# An antibody Fv at a helical surface of DNA ligase

The binder covers a mostly helical surface of DNA ligase, spanning helices near both ends of the target sequence and several loops. Here charged side chains lie among aliphatic and aromatic ones. All structures and effects below come from a prediction model and may not reflect real binding.

Target: MNRDLAYALIERRRRQILVHSILYYKLDRPLIADHVYDKWAQELIRLQTDYPDIAAHVGYHDEAFQSFTSSTGFDLPLDDPAANRVARDLLTYSERTTK

Starting Fv: VH: QVQLVQSGAEVKKPGSSVKVSCKASGGSVSDYIISWVRQAPGQGLEWMGWILDLFLMKNYAQKFQGRVIITADESSNTAYMELNSLKSEDTAVYYCAKSGPYENDPFWVDLRSPLAIWGQGTMVTVSS VL: DIVLTQTPLSLPVSLGDQASISCRSSQSLLDEDGNNLLHWYLQKPGQSPKLLIYKASNRASGVPDRFSGSGSGTDFTLKISRVEAEDLGVYFCSQTFLPSPITFGAGTKLELK

This is the structural model for those sequences.
């Protein structure tokens, strides 16, 4: 995997994991199945293990995600204001389109 | 810099379907909010729906619910809009558009951001 | 759905004139952070829309400073201080306060007298 793709995928998975951890742990309203979350978490852990120099300098919650080694988001920064806004908006529009 | 390039013009018969593509460059289509907006000749703009593949989410305007399918394909970096059961009033230019990032946080997509980048448009003509 | 009413629908001008376009919303577009979620687009003949102004008053990248937006809540205005030939086209306001559906005004055609 080239390093630019690794950077982009680590950053993407951090955003995905943080938002879905907020939905699951803080809001008790998960929008994805546990196995989808776990697959993304395992991929993120693998990428950060394979590219530790990239993982240290993504620029998005670098310290919090360096300790993300167990596939659980309970200890992530669940109070992040922007991530909470995204999580709440996703709940609003997922519920409006569900039939 | 992100660019959106759409597929070419189409002429369709009533009752058929059309699938318009929107290829992104300069970034990943799965990281964006991609909206589809249409414009009938001489008319205003009409939002059809958006997709946010980053979180496996999509939303359709109620007018198009049941007829429109919006998808994204990460491997080809392309978003698609398929409109089924075409009628003559579906004759329009169809645009894809990317919502901009929220100005105070470059890492997050925001459903309330404006449509910052637009494709060139795809004319779909529905005639018998 | 949020309805946006633009006035005028047609605005004939001479080059160098000031121009003013109004957009009125059926409900407040002011969000909890103090942002007015009203945006302005220009569609030149034969082109896709281009973002001019976002959040009522912020110019998009590359937009000349002769364009300015103002207003809050339900009443918004786009002003062009000195109209140039490249400014001709149709101006749309749009709201993202409710992003499902995103809605647009009917448009204002800026054209030469």
């Amino acid at each position: 995997m080239n390093r630019d793709l690794a950077y982009a995928l680590i950053e993407r998975r951090r955003r995905q994991i943080l938002v879905h951890s907020i939905l699951y742990y803080k809001l008790d309203r998960p929008l994805i199945a546990d196995h989808v979350y776990d697959k993304w978490a395992q991929e993120l852990i693998r990428l950060q293990t394979d590219y530790p120099d990239i993982a240290a300098h993504v620029g998005y919650h670098d310290e919090a995600f360096q300790s993300f080694t167990s596939s659980t988001g309970f200890d992530l920064p669940l109070d992040d204001p922007a991530a909470n806004r995204v999580a709440r908006d996703l709940l609003t529009y997922s519920e409006r389109t569900t039939k | 810099q992100v660019q959106l390039v759409q597929s070419g013009a189409e002429v369709k018969k009533p009752g058929s379907s059309v699938k318009v593509s929107c290829k992104a460059s300069g970034g990943s289509v799965s990281d964006y909010i991609i909206s589809w907006v249409r414009q009938a000749p001489g008319q205003g703009l009409e939002w059809m729906g958006w997709i946010l593949d980053l979180f496996l989410m999509k939303n359709y305007a109620q007018k198009f619910q049941g007829r429109v399918i919006i998808t994204a394909d990460e491997s080809s970096n392309t978003a698609y809009m398929e409109l089924n059961s075409l009628k003559s009033e579906d004759t329009a230019v169809y645009y894809c558009a990317k919502s901009g990032p929220y100005e105070n946080d470059p890492f997050w997509v925001d459903l309330r951001s404006p449509l910052a980048i637009w494709g060139q448009g795809t004319m779909v003509t529905v005639s018998s | 759905d949020i309805v946006l009413t633009q006035t005028p629908l047609s605005l004939p001008v001479s080059l160098g004139d000031q121009a003013s376009i109004s957009c009125r919303s059926s409900q407040s577009l002011l969000d909890e952070d103090g942002n007015n979620l009203l945006h302005w687009y220009l569609q030149k003949p034969g082109q896709s829309p281009k973002l001019l102004i976002y959040k009522a008053s912020n110019r998009a990248s590359g937009v000349p400073d002769r364009f300015s937006g103002s207003g809050s809540g339900t009443d918004f205005t786009l002003k062009i201080s000195r109209v140039e030939a490249e400014d001709l086209g149709v101006y749309f306001c749009s709201q993202t306060f409710l992003p499902s559906p995103i809605t647009f005004g009917a448009g204002t055609k800026l054209e030469l007298k």

Binder residues are marked HC (heavy chain) or LC (light chain), and unmarked residues belong to the target. Numbering is sequential along each chain. Each candidate is compared with the parent sequence, the best design so far.

## CDR-H2 and the surrounding loops

Provided HC F55L, HC F107S and LC L98V are present, the binder's hold is predicted to loosen. HC F55 packs against R15, Q16, V19, V86 and L90, whereas leucine only grazes I32, W40 and L90. Serine gives up the contacts of HC F107 with E11 and Y60. These losses probably outweigh the valine's new packing on Y93.

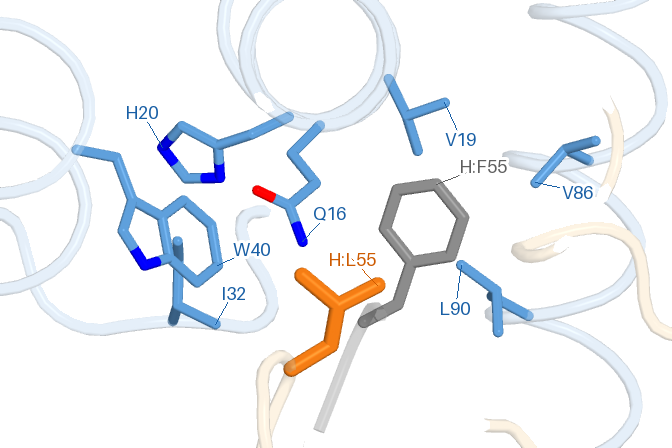
HC F55L near target Q16, V19, V86 and L90, with the old side chain gray, the new one orange and target residues blue. Dashes in these pictures mark polar contacts in a single prediction; the text counts only contacts that most of the models share.

HC L54T with HC W108A is worth a look, because it impairs predicted binding. Threonine keeps the backbone hydrogen bond to Q16 but leaves R12. Alanine cannot replace the tryptophan's packing on R15, V19, Y60, A82, A83 and V86, plausibly the greater loss.

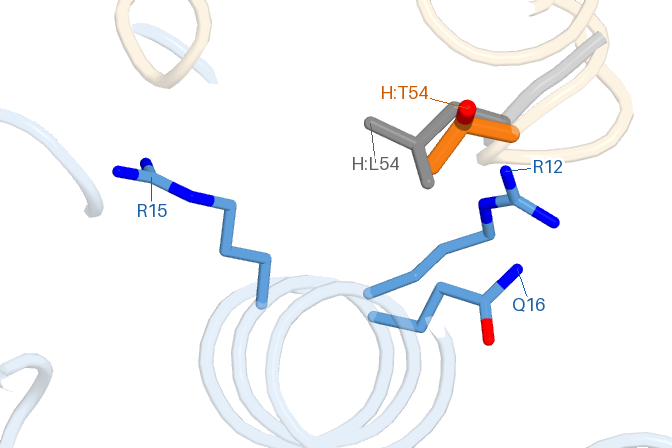
HC L54T beside target R12, R15 and Q16.

If HC W50F and HC F55E are tested, they should come out behind the parent sequence. The smaller ring at HC 50 loses Y93. Glutamate hydrogen-bonds to H20 but keeps only L90 of the old packing partners, and its charge likely suits this largely nonpolar patch poorly.

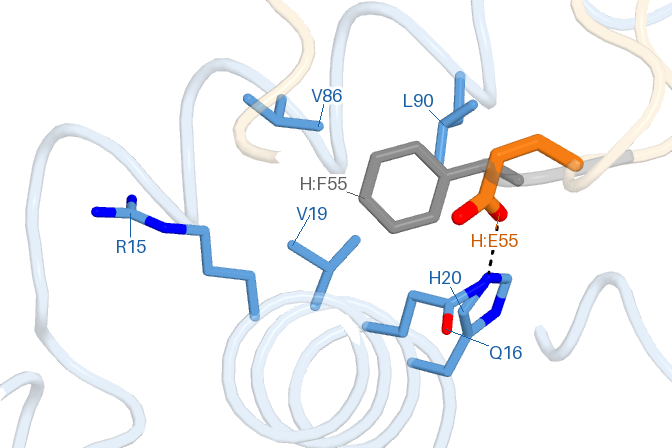
HC F55E among target Q16, V19, H20, V86 and L90.

Per the model, HC D31G with HC L52I probably lowers affinity sharply. Glycine removes the aspartate's salt bridges to R12 and R15. Either residue at HC 52 merely brushes L90, so the missing charge is the likelier cause.

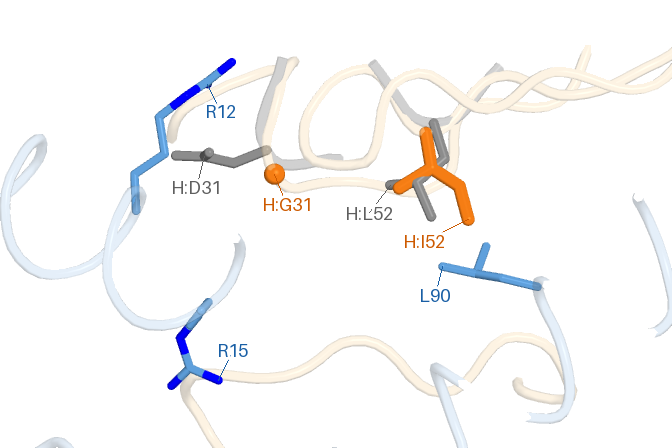
HC D31G and HC L52I with target R12, R15 and L90.

## CDR-H3 and CDR-L3

The HC L111F, LC L98Y variant is set against the parent sequence, and its predicted binding is about the same. Phenylalanine adds L90 to the leucine's contacts with D89 and Y93, while tyrosine settles against Y93 and R96. The extra packing brings no evident benefit, and the starting sequence remains the parent.

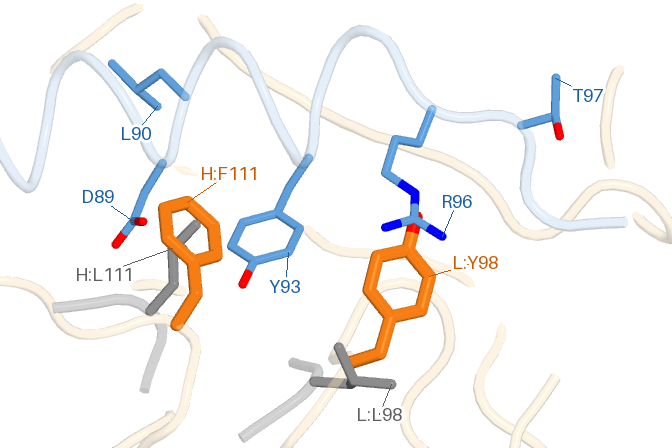
HC L111F and LC L98Y near target D89, L90, Y93 and R96.

Provided HC F107Y, HC W108F and LC P99G are present, the hold is expected to tighten. Tyrosine retains the old contacts, adds packing on R15 and hydrogen-bonds to the G59 backbone, a plausible use of its hydroxyl. HC F108 keeps the tryptophan's packing partners without its hydrogen bond to Y60. Glycine eases off Y93, while neighbouring LC L98 gains T92. Their separate contributions are unknown, and all three mutations enter the parent sequence.

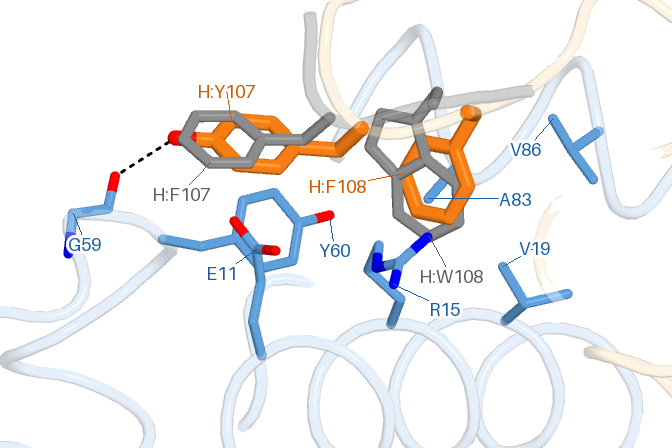
HC W108F and HC F107Y near target E11, R15, G59, Y60 and V86.

HC Y107L with LC S100M merits attention, because it weakens modelled binding. Leucine keeps only Y60, losing E11, R15 and G59. Methionine, like the serine before it, only skims Y93 and R96, which points to the lost tyrosine.

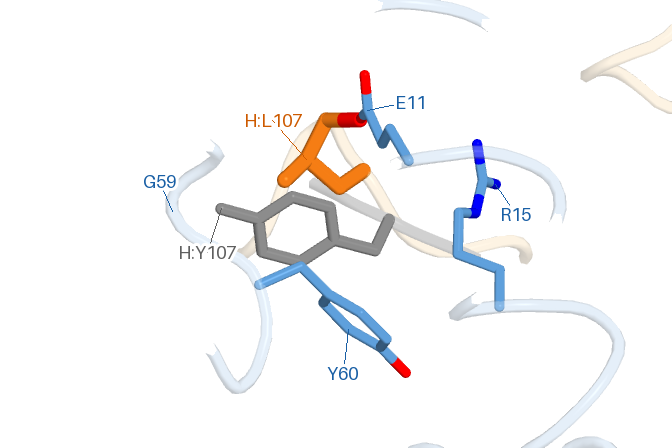
HC Y107L with target E11, R15, G59 and Y60.

## The hydrophobic stretch of CDR-H2

If HC L54F, HC M57S and HC E103D are tested, they should trail the parent sequence. Phenylalanine adds packing on R15, but HC D31 loses its salt bridge to that arginine. Serine gives up the methionine's packing on L90 and S94, and HC 103 makes no steady contact in either form. Either loss could explain the result.

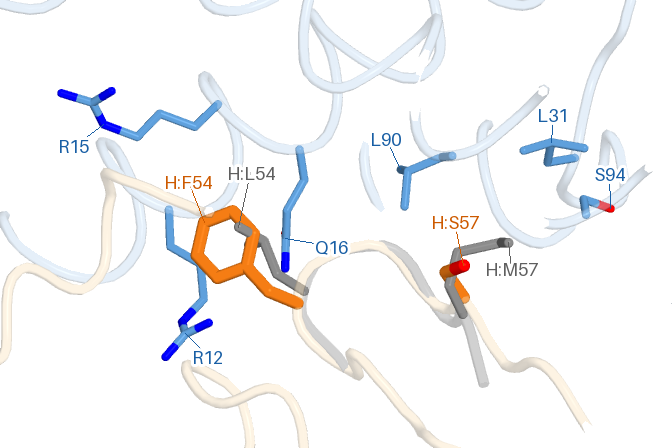
HC L54F and HC M57S with target R12, R15, Q16, L90 and S94.

Per the model, HC F55R with HC M57F probably reduces affinity greatly. The candidate has no reliable placement on the target, so its contacts cannot be read. Arginine would put a charge where HC F55 packs on V19, V86 and L90, near the target's own arginines, which may be the difficulty.

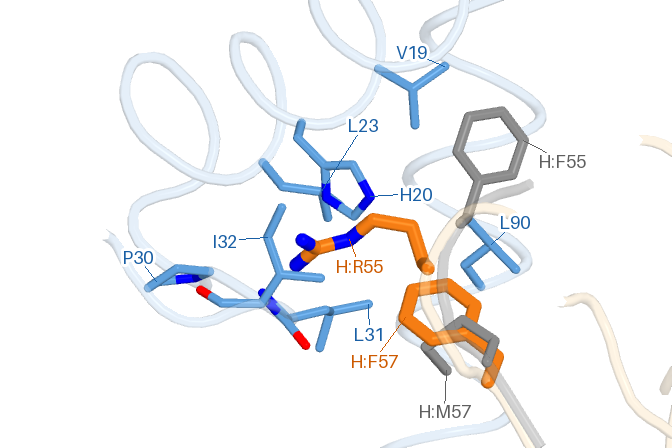
HC F55R and HC M57F, laid onto the parent's pose, near target V19, H20, L31 and L90.

## CDR-H3 and its light-chain neighbours

The HC Y107W, LC L98H variant is compared with the parent sequence, and its computed binding is far inferior. Tryptophan still packs on E11, R15 and Y60, but trades the G59 hydrogen bond for one to E11. Histidine exchanges the leucine's packing on D89, T92 and Y93 for a backbone hydrogen bond to R96. The salt bridge from HC R112 to D89 also disappears, so either site could be responsible.

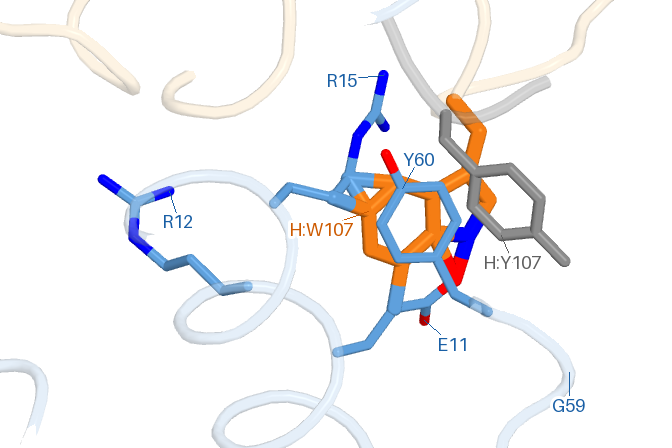
HC Y107W near target E11, R15, G59 and Y60.

With HC Y107W and LC G99L present, the predicted hold loosens considerably. Tryptophan again lacks the G59 hydrogen bond and now leaves E11, while HC D31 loses its bridge to R15. Leucine engages Y93, but HC L111 loses contact there. Two large setbacks cast suspicion on tryptophan at HC 107, although it never appears alone.

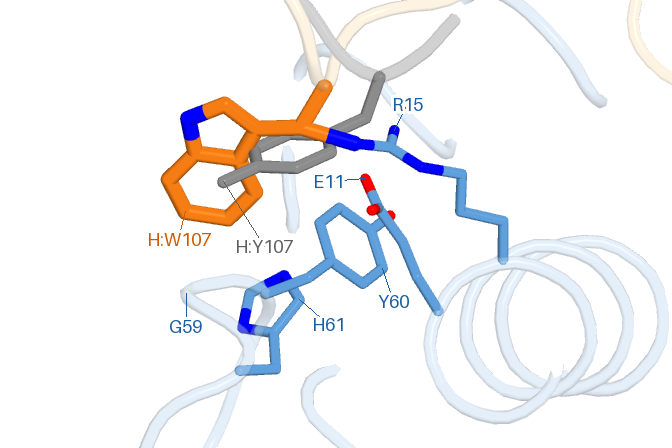
HC Y107W beside target E11, R15, G59 and Y60.

HC Y107M with HC F108V is informative, because it impairs predicted binding. Methionine keeps E11 and R15 but loses G59 and Y60. Valine scarcely reaches R15 and vacates the patch around V19, A82 and V86, which seems to need a larger side chain.

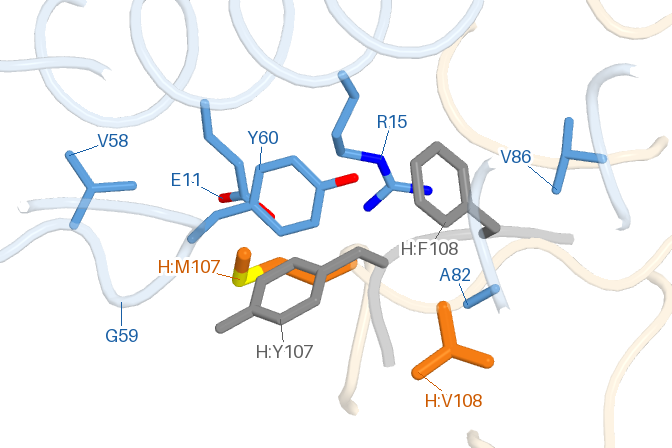
HC Y107M and HC F108V near target R15, Y60, A82 and V86.

If HC D31E, HC L111G and LC G99L are tested, they should fall far behind the parent sequence. Glutamate preserves the charge yet loses the bridges to R12 and R15, suggesting that side-chain length matters. Glycine abandons D89, L90 and Y93, and the new packing of LC L99 on D89 and Y93 apparently cannot compensate.

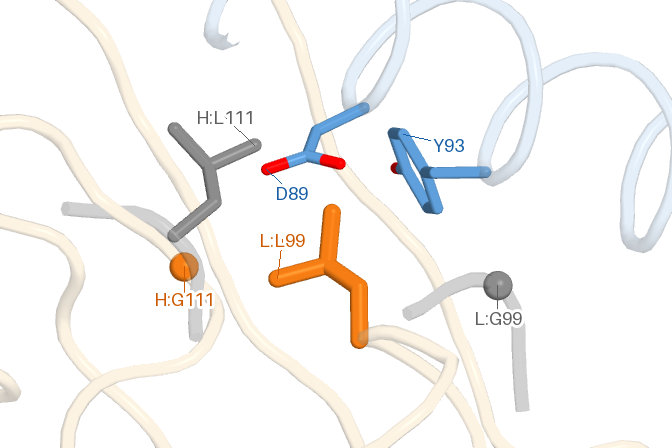
LC G99L and HC L111G near target D89 and Y93, with the old binder laid onto the new pose.

Per the model, combining HC F108W, LC F97I and LC G99V probably lowers affinity. The restored tryptophan packs on A82, A83 and V86 but misses R15, V19 and Y60, which it reached in the starting design. Its fit may therefore depend on its neighbours. Valine engages Y93 as HC L111 loses L90, and LC 97 remains marginal.

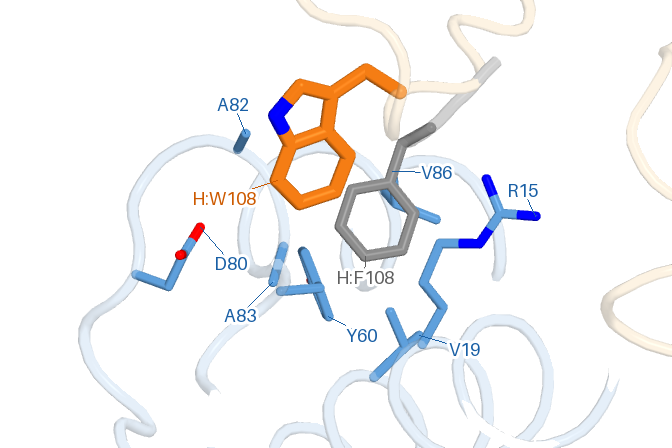
HC F108W among target R15, V19, Y60, A82, A83 and V86.

## Along the target's C-terminal helix

The HC M57F, LC L98I variant is set against the parent sequence, and its predicted binding is superior. Phenylalanine keeps the methionine's L90 and S94 and adds L31 and Y93, while isoleucine retains D89, T92 and Y93. HC V109 also gains V86. The ring's broader packing is a plausible cause, and its success here implicates HC F55R in the earlier pairing. Both mutations are carried forward.

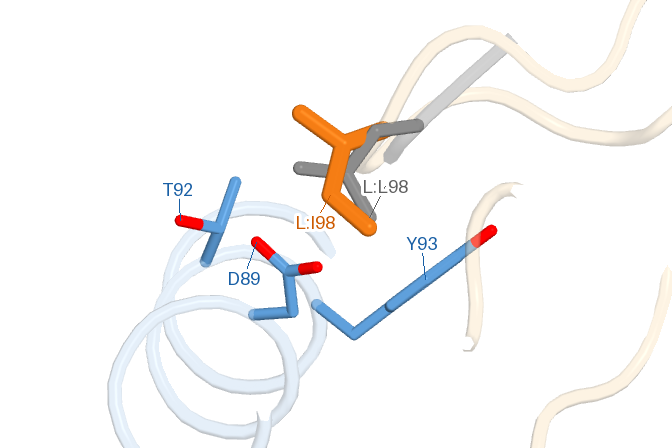
LC L98I against target D89, T92 and Y93.

Provided HC V109T and HC R112K are present, the hold is expected to loosen. Threonine keeps V86 and adds a hydrogen bond to R15. Lysine loses the arginine's salt bridge to D89 and its packing on R85, yet stays near the positive charge of R85, probably a poor exchange.

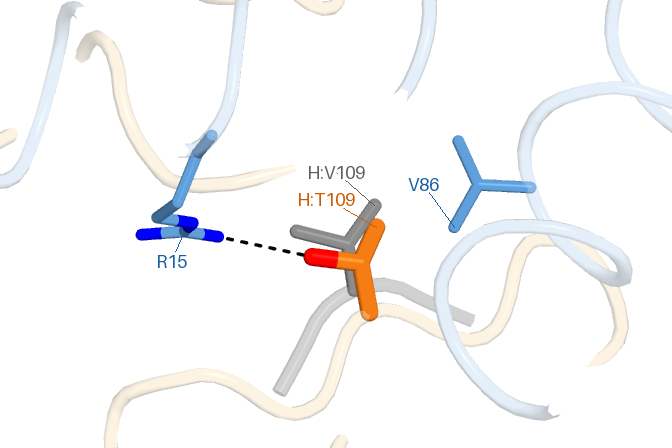
HC V109T beside target R15 and V86.

HC Y32S with LC P101D is worth a look, because it improves predicted binding. HC 32 has no steady target contact before or after. Aspartate forms a salt bridge to R96 where proline made no contact, and HC N59 shifts its hydrogen bond from T97 to R96. The new charge pair is the likeliest explanation, though it is not isolated. Both mutations are kept.

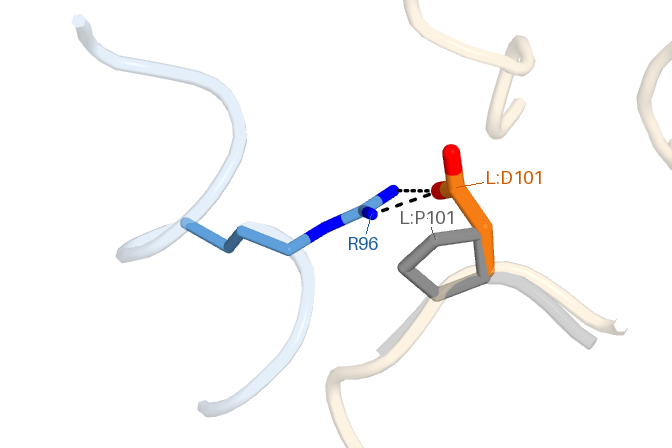
LC P101D beside target R96.

## What the surface asks of a binder

This last candidate is the best overall, with a confidently modelled interface and predicted binding far better than at the start. It carries HC Y32S, M57F, F107Y and W108F, together with LC L98I, P99G and P101D.

Final Fv: VH: QVQLVQSGAEVKKPGSSVKVSCKASGGSVSDSIISWVRQAPGQGLEWMGWILDLFLFKNYAQKFQGRVIITADESSNTAYMELNSLKSEDTAVYYCAKSGPYENDPYFVDLRSPLAIWGQGTMVTVSS VL: DIVLTQTPLSLPVSLGDQASISCRSSQSLLDEDGNNLLHWYLQKPGQSPKLLIYKASNRASGVPDRFSGSGSGTDFTLKISRVEAEDLGVYFCSQTFIGSDITFGAGTKLELK

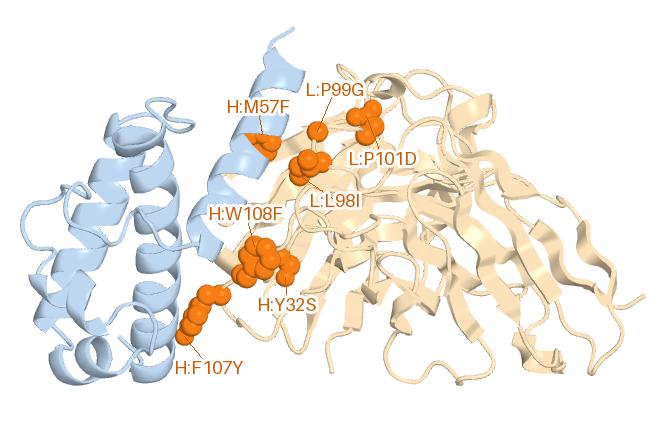
The final complex, with the target pale blue, the binder pale orange and side chains that differ from the start as orange spheres.

The predictions favor acidic residues facing the target's arginines. HC D31 pairs with R12 and R15, HC D53 and HC E74 with R12, LC D33 with R85, and LC D101 with R96. HC R112 supplies the opposite charge for D89.

Between these charges, they favor hydrophobic packing: HC F55 on V19, V86 and L90, HC F57 on L31, L90 and Y93, and HC F108 around A82 and V86. HC L54 covers R12 and Q16, while HC W50, HC L111 and LC I98 surround Y93. At HC 107 the preference is tyrosine, which offers both a ring and a hydrogen-bonding group beside E11, R15 and Y60.

Since every candidate combines mutations, the cautions are inferences. The predictions argue against charge at HC 55, small residues at HC 57, 108 or 111, tryptophan or non-aromatic residues at HC 107, and leucine or valine at LC 99. Even charge-preserving replacements of HC D31 and HC R112 lose their salt bridges, so reach appears to matter as well as charge.